Side-chain swaps in a minibinder against a Polaribacter DUF306 protein

The target, a DUF306 domain-containing protein from Polaribacter: MISCGSNSENKKTKSDFLNSVQGTWTVSEIKDITKETLSNHRKTPFIKIEGEKISGNNGCNNYFSSILNIDKKSLEFSHFGETRMMCPDMKISNTFGKSISKIETYTVDKETLTFFNAEGEKVLIFTKR

The starting minibinder, 67 residues long: NNETRTLLWQDDDYRIEKVKIDGKWSLELVPAGGDIVLVYFRGDVEPTDRDFRIFARLVDMYLALLQ

Folding the sequences together gives this model.
């Protein structure tokens, strides 16, 4: 009477990794931006992940992408679409945009989503909203 | 001027154009009678049919956000 799939719990699929990153994540750290500068910025960047759909705000403009590939460590976005608003200070939005376009790997838990560049450096850290 | 625009798709409310400005390529979503509302920056490489299909999905996401 032991017919349940004992191996199914250990098998990870693209769907499992995709499910782990679902939700809305607010940026808490941006490489090369001080926490004071980030906290004083009028709009905090965020990423919203719904299935394979990516949307968010970079601190000035809304942006859009999709997840092309995801596995245990790797995450690949399509090229980004972005609205064209002008804001008084573009430092946060430009830095966020450059960072997110260059990620290669990620880690995630219930509270924290972290993106890394090709050099293995943390470039963006998000907290679950 | 150094700008070229090629119409790729249009309906009553919007059009999508392939744009080259000063040697840089992009795809743009432009409302009828208005200014650009969404840009997909490609840079030095001319957008392909794959780029258009990606941008079309991003346009769908943008339009859904407006609802």
């Amino acid at each position: 009477m032991i017919s349940c799939g004992s191996n199914s719990e250990n098998k990870k699929t693209k769907s499992d990794f995709l499910n782990s990153v679902q939700g809305t994540w607010t940026v808490s750290e941006i490489k090369d931006i001080t926490k004071e500068t980030l906290s004083n910025h009028r709009k905090t960047p965020f990423i919203k992940i719904e299935g394979e759909k990516i949307s968010g705000n970079n601190g000035c403009n809304n942006y859009f992408s999709s997840i092309l590939n995801i596995d245990k460590k790797s995450l690949e976005f399509s090229h980004f679409g972005e609205t064209r608003m002008m804001c008084p200070d573009m430092k946060i939005s430009n830095t966020f945009g450059k960072s997110i376009s260059k990620i290669e790997t990620y880690t995630v838990d219930k509270e924290t989503l972290t993106f890394f560049n090709a050099e293995g450096e943390k470039v963006l850290i998000f907290t679950k909203r | 001027n150094n700008e070229t625009r090629t119409l790729l798709w249009q309906d009553d409310d919007y059009r999508i154009e392939k744009v080259k400005i000063d040697g840089k390529w992009s795809l743009e979503l432009v409302p009828a009678g208005g200014d650009i509302v969404l840009v997909y920056f490609r840079g030095d490489v001319e957008p392909t049919d794959r780029d258009f299909r990606i941008f079309a999905r991003l346009v769908d996401m943008y339009l859904a956000l407006l609802q």

The site on the target has two parts: strands carrying Lys53, Ile54, Phe64, Ser65, Ser66 and Leu68, and a loop stretch from Ser78 to Arg84. The binder lays its fourth strand along the loop, while its first helix covers the area around target Phe64. All structures and outcomes here are computed, and none has been measured in an experiment. Each step makes one or two swaps in the incumbent, the best design so far, and is judged against it.

Q: What happens when the binder's helix takes R57K and M61S?

A: The variant scores below the starting design and cannot be placed reliably on the target. Binder Arg57 only grazes target Ser66, whereas Met61 rests against target Lys53 and Phe64. Serine is probably too short to replace that packing, though either swap could contribute.

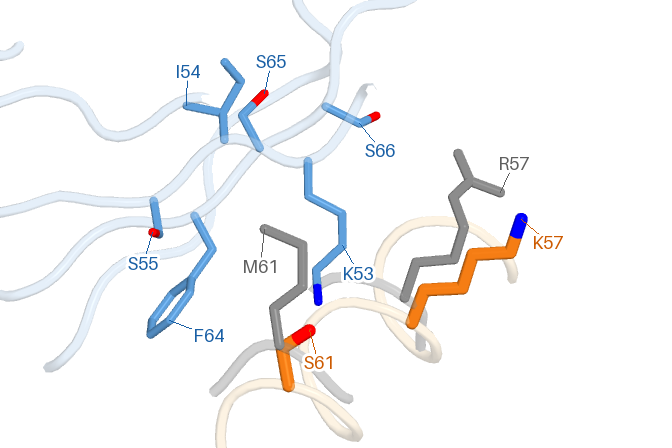
R57K and M61S near target Lys53, Phe64 and Ser66, with old side chains gray, new ones orange and target residues blue. In every panel, a dashed line is a polar contact in that particular model; only those that persist from model to model count as bonds in the text.

Q: How do I54Y and M61I, both in the helix, compare?

A: They bring a predicted loss, with no dependable binding geometry. Before the swaps, binder Ile54 meets target Ser78, and Met61 meets target Lys53 and Phe64. Tyrosine adds bulk and isoleucine branches where methionine is flexible, so shape may be the difficulty.

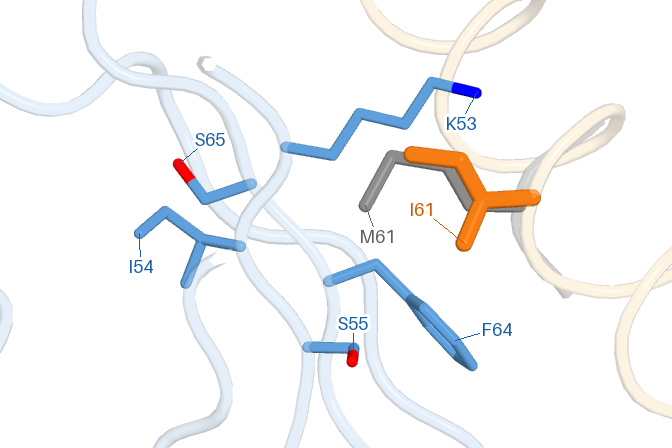
M61I laid onto the earlier pose, beside target Lys53 and Phe64.

Q: What about R42D in the fourth strand, with L65N in the helix?

A: This pair is inferior by the score, and its placement is uncertain. Binder Arg42 originally lies against target His79, and Leu65 against target Asn62 and Phe64. One swap reverses a charge and the other adds polarity, and their effects cannot be separated.

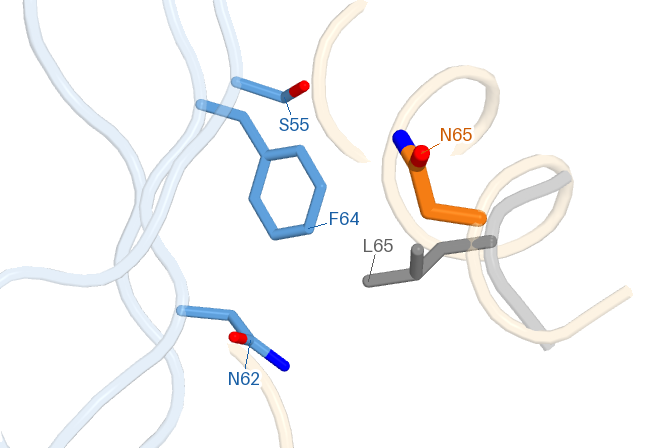
L65N with target Asn62 and Phe64.

Q: Where do P31D in the third strand and I36A in the following loop take us?

A: To a large predicted gain, and this variant becomes the incumbent. Binder position 31 has no steady target contact before or after, and Ala36 touches target Arg84 as Ile36 does. The novelty is a salt bridge from binder Glu28 to that arginine. A smaller residue at 36 may let the charges meet, but Asp31 could also contribute.

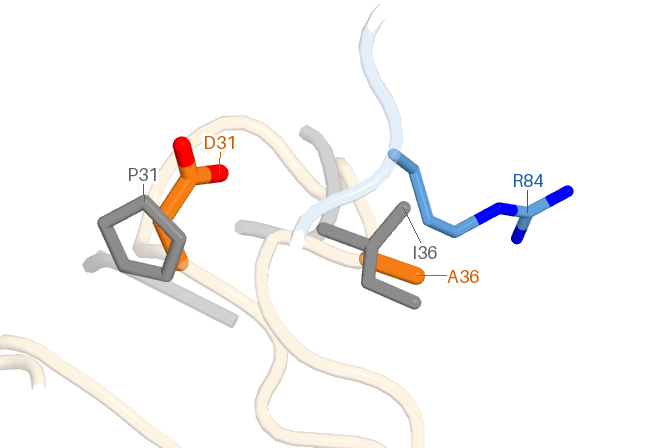
I36A and P31D with target Arg84.

Q: Suppose the binder now takes A36L in the loop and R42P in the fourth strand?

A: It scores far below the incumbent, with no trustworthy pose. Leucine restores bulk where Ala36 meets target Arg84. Proline removes the arginine that now both packs against and hydrogen-bonds to target His79, and its ring may also distort the strand.

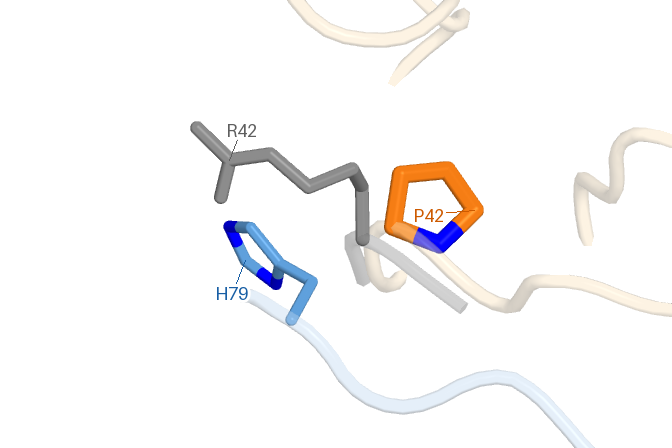
R42P beside target His79.

Q: What do E28Y in the third strand and D51H in the helix do?

A: They cause a large predicted loss and leave the complex ill defined. Binder Asp51 only brushes target His79, but Glu28 supplies the salt bridge to target Arg84. Neutral tyrosine cannot replace that charge, which makes it the likelier cause.

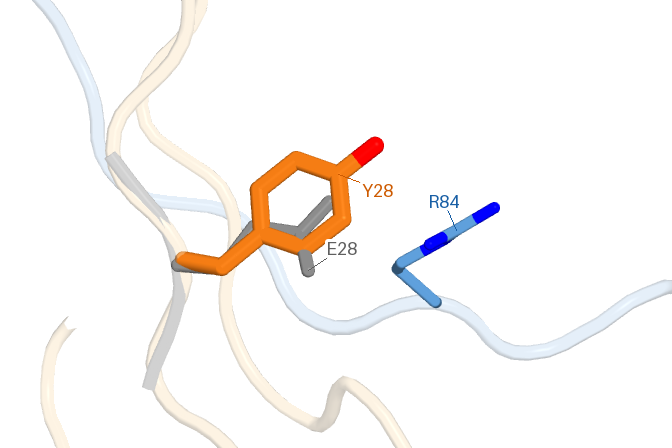
E28Y overlaid on the earlier pose, with target Arg84.

Q: How does the helix fare with L58Q and Y62H?

A: The result is a poorer predicted binder. Binder Leu58 packs against target Phe64, Ser65 and Phe80. Gln58 keeps the Phe64 packing and hydrogen-bonds to the target backbone at Phe64, His79 and Gly81. Binder His62 retains tyrosine's contact with target Phe64 but drops Thr83. Elsewhere, binder Phe41 gains a backbone hydrogen bond with target Phe80, and binder Leu38 loses target Gly81. The added bonds apparently do not repay the lost packing, perhaps because polar groups must shed water to form them.

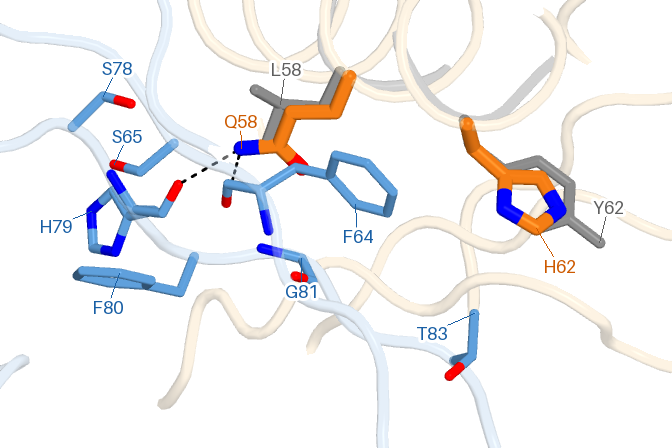
L58Q and Y62H among target Phe64, His79, Phe80, Gly81 and Thr83.

Q: And if the helix takes L58I and L65K instead?

A: That variant is far inferior by the score. Binder Ile58 keeps target Phe64 and Ser65 but trades Phe80 for Gly81, which binder Leu38 no longer reaches. Binder Lys65 holds target Phe64 and loses Asn62. Even an isomer of leucine may fit differently enough to matter, although the new charge is also a suspect.

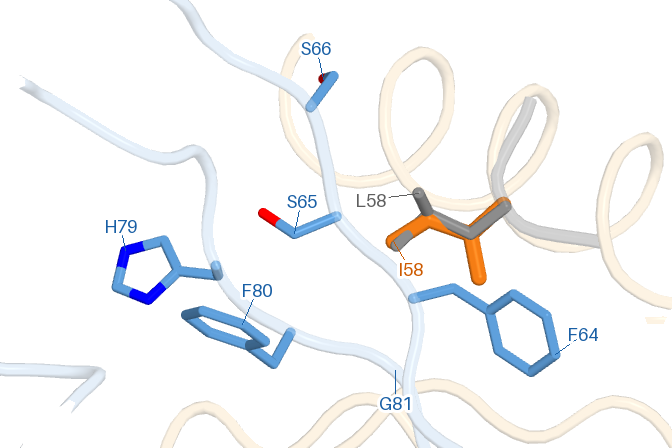
L58I with target Phe64, Ser65, Phe80 and Gly81.

Q: What follows from L38F and V39M, neighbours in the fourth strand?

A: A predicted loss. Binder Phe38 keeps leucine's contacts with target Phe64, Gly81, Glu82 and Thr83. Met39, like valine, pairs its backbone with target Glu82 and leans on Arg84. However, binder Leu58 loses target Phe80, suggesting that extra bulk on the strand disturbs the helix's fit.

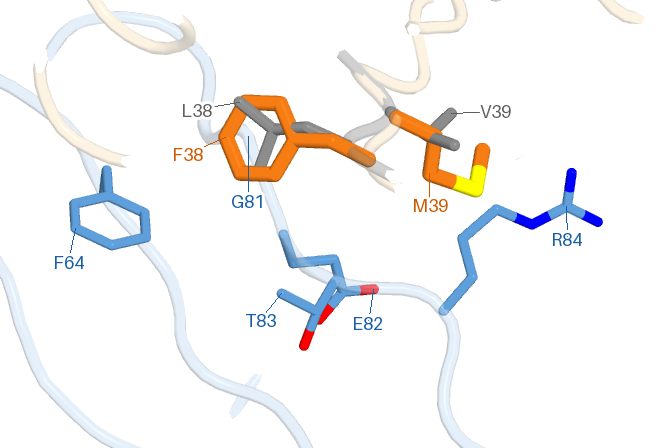
L38F and V39M against target Phe64 and Gly81 to Arg84.

Q: What if V39M comes with V37N, on the same strand?

A: The design scores far below the incumbent and finds no convincing position. Binder Val37 only skims target Glu82, Thr83 and Arg84, while Val39 makes the backbone bond to target Glu82. Valine favors strand conformations, so replacing both may loosen this segment.

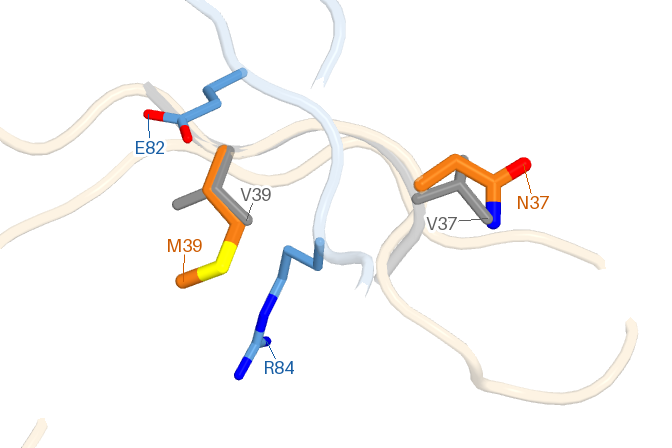
V37N and V39M laid onto the earlier pose, near target Glu82 and Arg84.

Q: How about A36D in the loop, with Y40W in the fourth strand?

A: Together they make a much poorer predicted binder. In the incumbent, Ala36 touches target Arg84 and Tyr40 lies against target His79. An acid near arginine looks attractive, but no reliable pose supports such a pairing. The larger tryptophan ring may also be hard to accommodate.

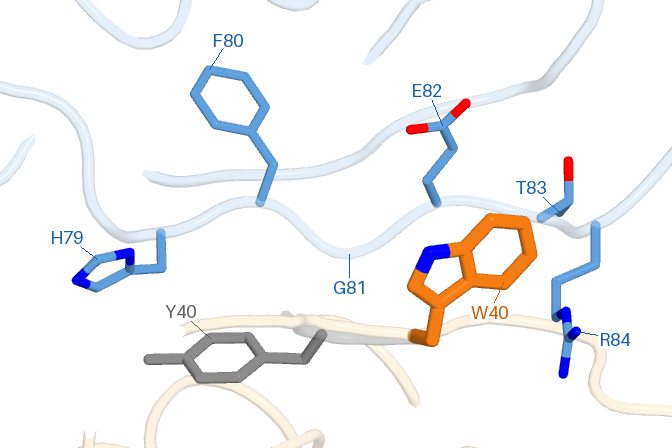
Y40W superimposed on the earlier pose, along target His79 to Arg84.

Q: What is the effect of L38H and R42N, both in the fourth strand?

A: The predicted loss is large, and the new contacts cannot be trusted. Histidine brings polarity to where binder Leu38 nestles between target Phe64 and the loop. Asparagine may be too short to reach target His79 as Arg42 does.

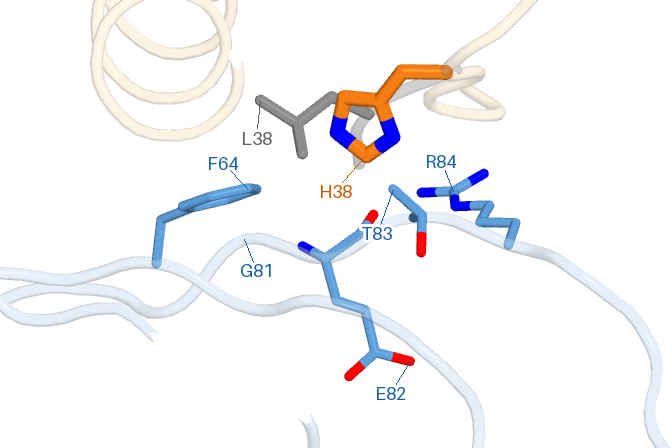
L38H with target Phe64, Gly81, Glu82 and Thr83.

Q: What does the helix swap M61R do alone?

A: It is far inferior by the score, leaving no settled pose. Binder Met61 offers a neutral, flexible chain to target Lys53 and Phe64. Arginine puts a positive charge near that lysine, so repulsion and poorer nonpolar packing are plausible reasons.

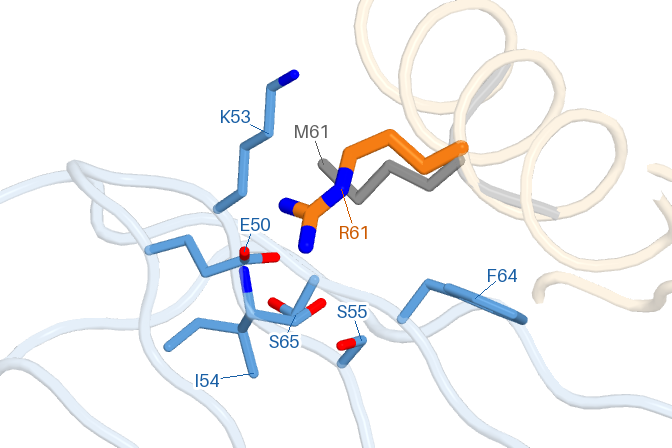
M61R laid onto the earlier pose, near target Glu50, Lys53 and Phe64.

Q: And L65S alone, near the end of the helix?

A: It scores far above the incumbent and takes its place. Binder Leu65 touches target Asn62 and Phe64, whereas Ser65 touches only Phe64. The contacts do not explain the improvement, though a smaller side chain might let the helix settle more comfortably.

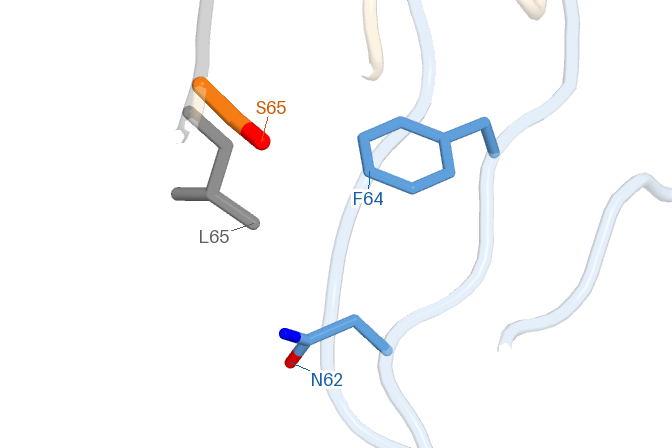
L65S beside target Asn62 and Phe64.

Q: With Ser65 carried forward, what comes of F41L in the fourth strand and L58K in the helix?

A: A large predicted loss, with the binder's placement in doubt. Binder Phe41 scarcely meets target Phe80, but Leu58 sits among target Phe64, Ser65 and Phe80. Burying a charge in that largely nonpolar spot is probably the greater cost.

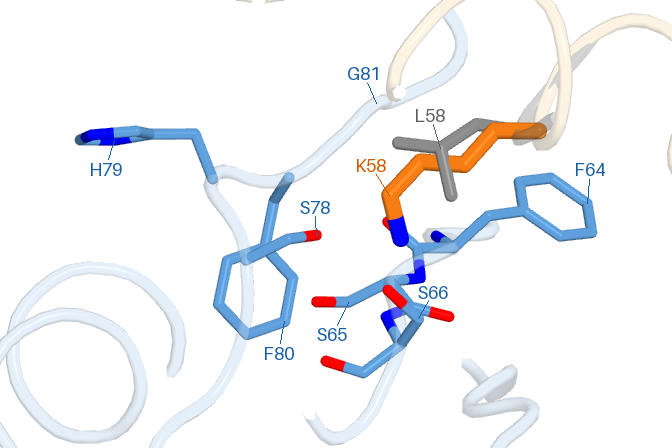
L58K overlaid on the earlier pose, with target Phe64, Ser65 and Phe80.

Q: How does V39M in the strand combine with Y62F in the helix?

A: The combination is a far poorer predicted binder, without a dependable pose. Binder Tyr62, which contacts target Phe64 and Thr83, loses only its hydroxyl, while Val39 beside target Glu82 and Arg84 gives way to a longer chain. V39M now features in three losing pairs, which is suggestive but does not isolate it.

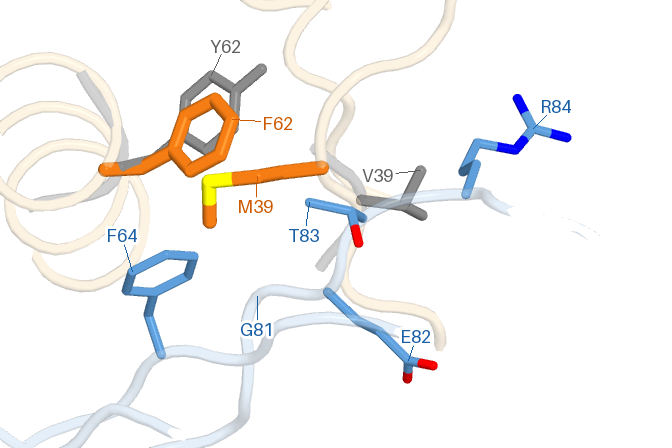
V39M and Y62F laid onto the earlier pose, with target Phe64, Glu82, Thr83 and Arg84.

Q: What happens with the single helix swap L58S?

A: It scores far below the incumbent, and no clear binding arrangement emerges. Serine probably cannot fill the space that binder Leu58 occupies against target Phe64, Ser65 and Phe80. The same substitution thus has opposite effects at two positions of one helix.

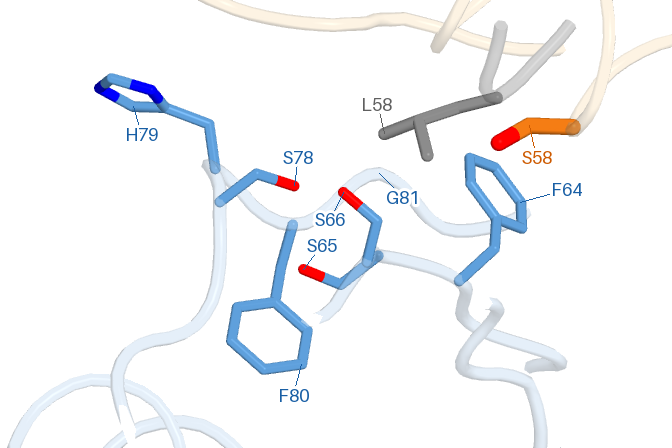
L58S among target Phe64, Ser65 and Phe80.

Q: Where do A36Y in the loop and R42H in the fourth strand leave the design?

A: Far inferior by the score, with its position unresolved. Tyrosine may crowd target Arg84 where binder Ala36 fits, and histidine may not reproduce the hydrogen bond and packing between binder Arg42 and target His79.

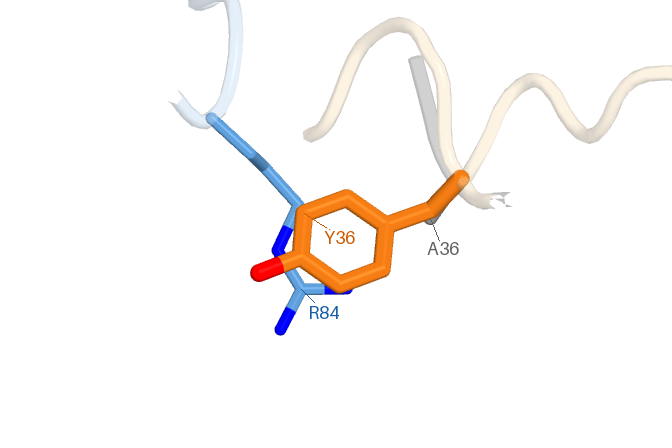
A36Y superimposed on the earlier pose, beside target Arg84.

Q: What about F41D in the fourth strand, with A64E in the helix?

A: This step is a predicted gain, and both swaps are kept. Binder Asp41 grazes target Phe80, just as phenylalanine does. Binder Ala64 has no steady contact, while Glu64 lightly touches target Lys53, and binder Ala36 loses its contact with target Arg84. Attraction between glutamate and lysine may help, but these faint contacts do not settle the cause.

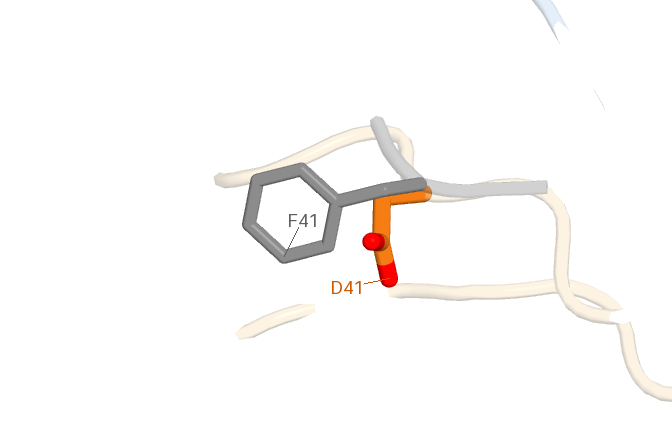
F41D, with no target residue close enough to be drawn.

The best design overall carries P31D, I36A, F41D, A64E and L65S, and scores far above the start, with a confidently predicted interface.

Its sequence: NNETRTLLWQDDDYRIEKVKIDGKWSLELVDAGGDAVLVYDRGDVEPTDRDFRIFARLVDMYLESLQ

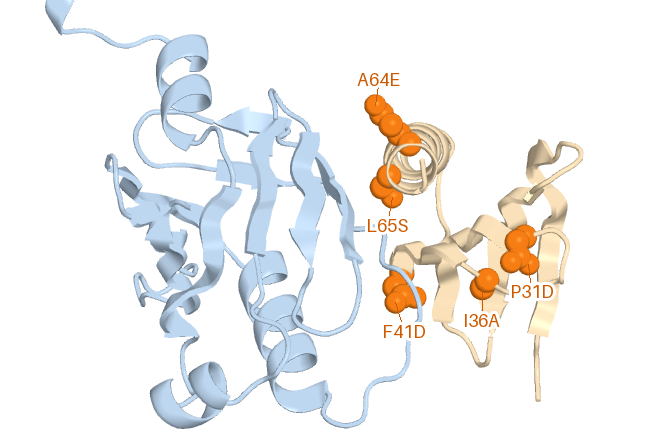
The whole final complex, with the target pale blue, the binder pale orange and side chains that differ from the start as orange spheres.

What, then, does this target want from a binder? The predictions favor a largely nonpolar cover for target Phe64, made of binder Leu38, Leu58, Met61 and Tyr62. Single swaps give the firmest evidence: leucine is preferred to serine at 58, methionine to arginine at 61, and the small serine to leucine at 65.

Along the target's loop, they favor a strand whose Val39 pairs with the backbone of target Glu82, with binder Tyr40 and Arg42 against target His79. They also favor an acid at binder position 28 to meet target Arg84. Alanine at binder position 36 and acids at 31, 41 and 64 accompany predicted gains, though only in paired swaps.

The things to avoid, by these predictions, are polar or charged replacements at binder positions 58 and 61 and, less certainly, added bulk at 36 and 38 to 40 or the removal of Glu28 or Arg42. Around target Phe64, well-fitted packing appears to be worth more than extra hydrogen bonds.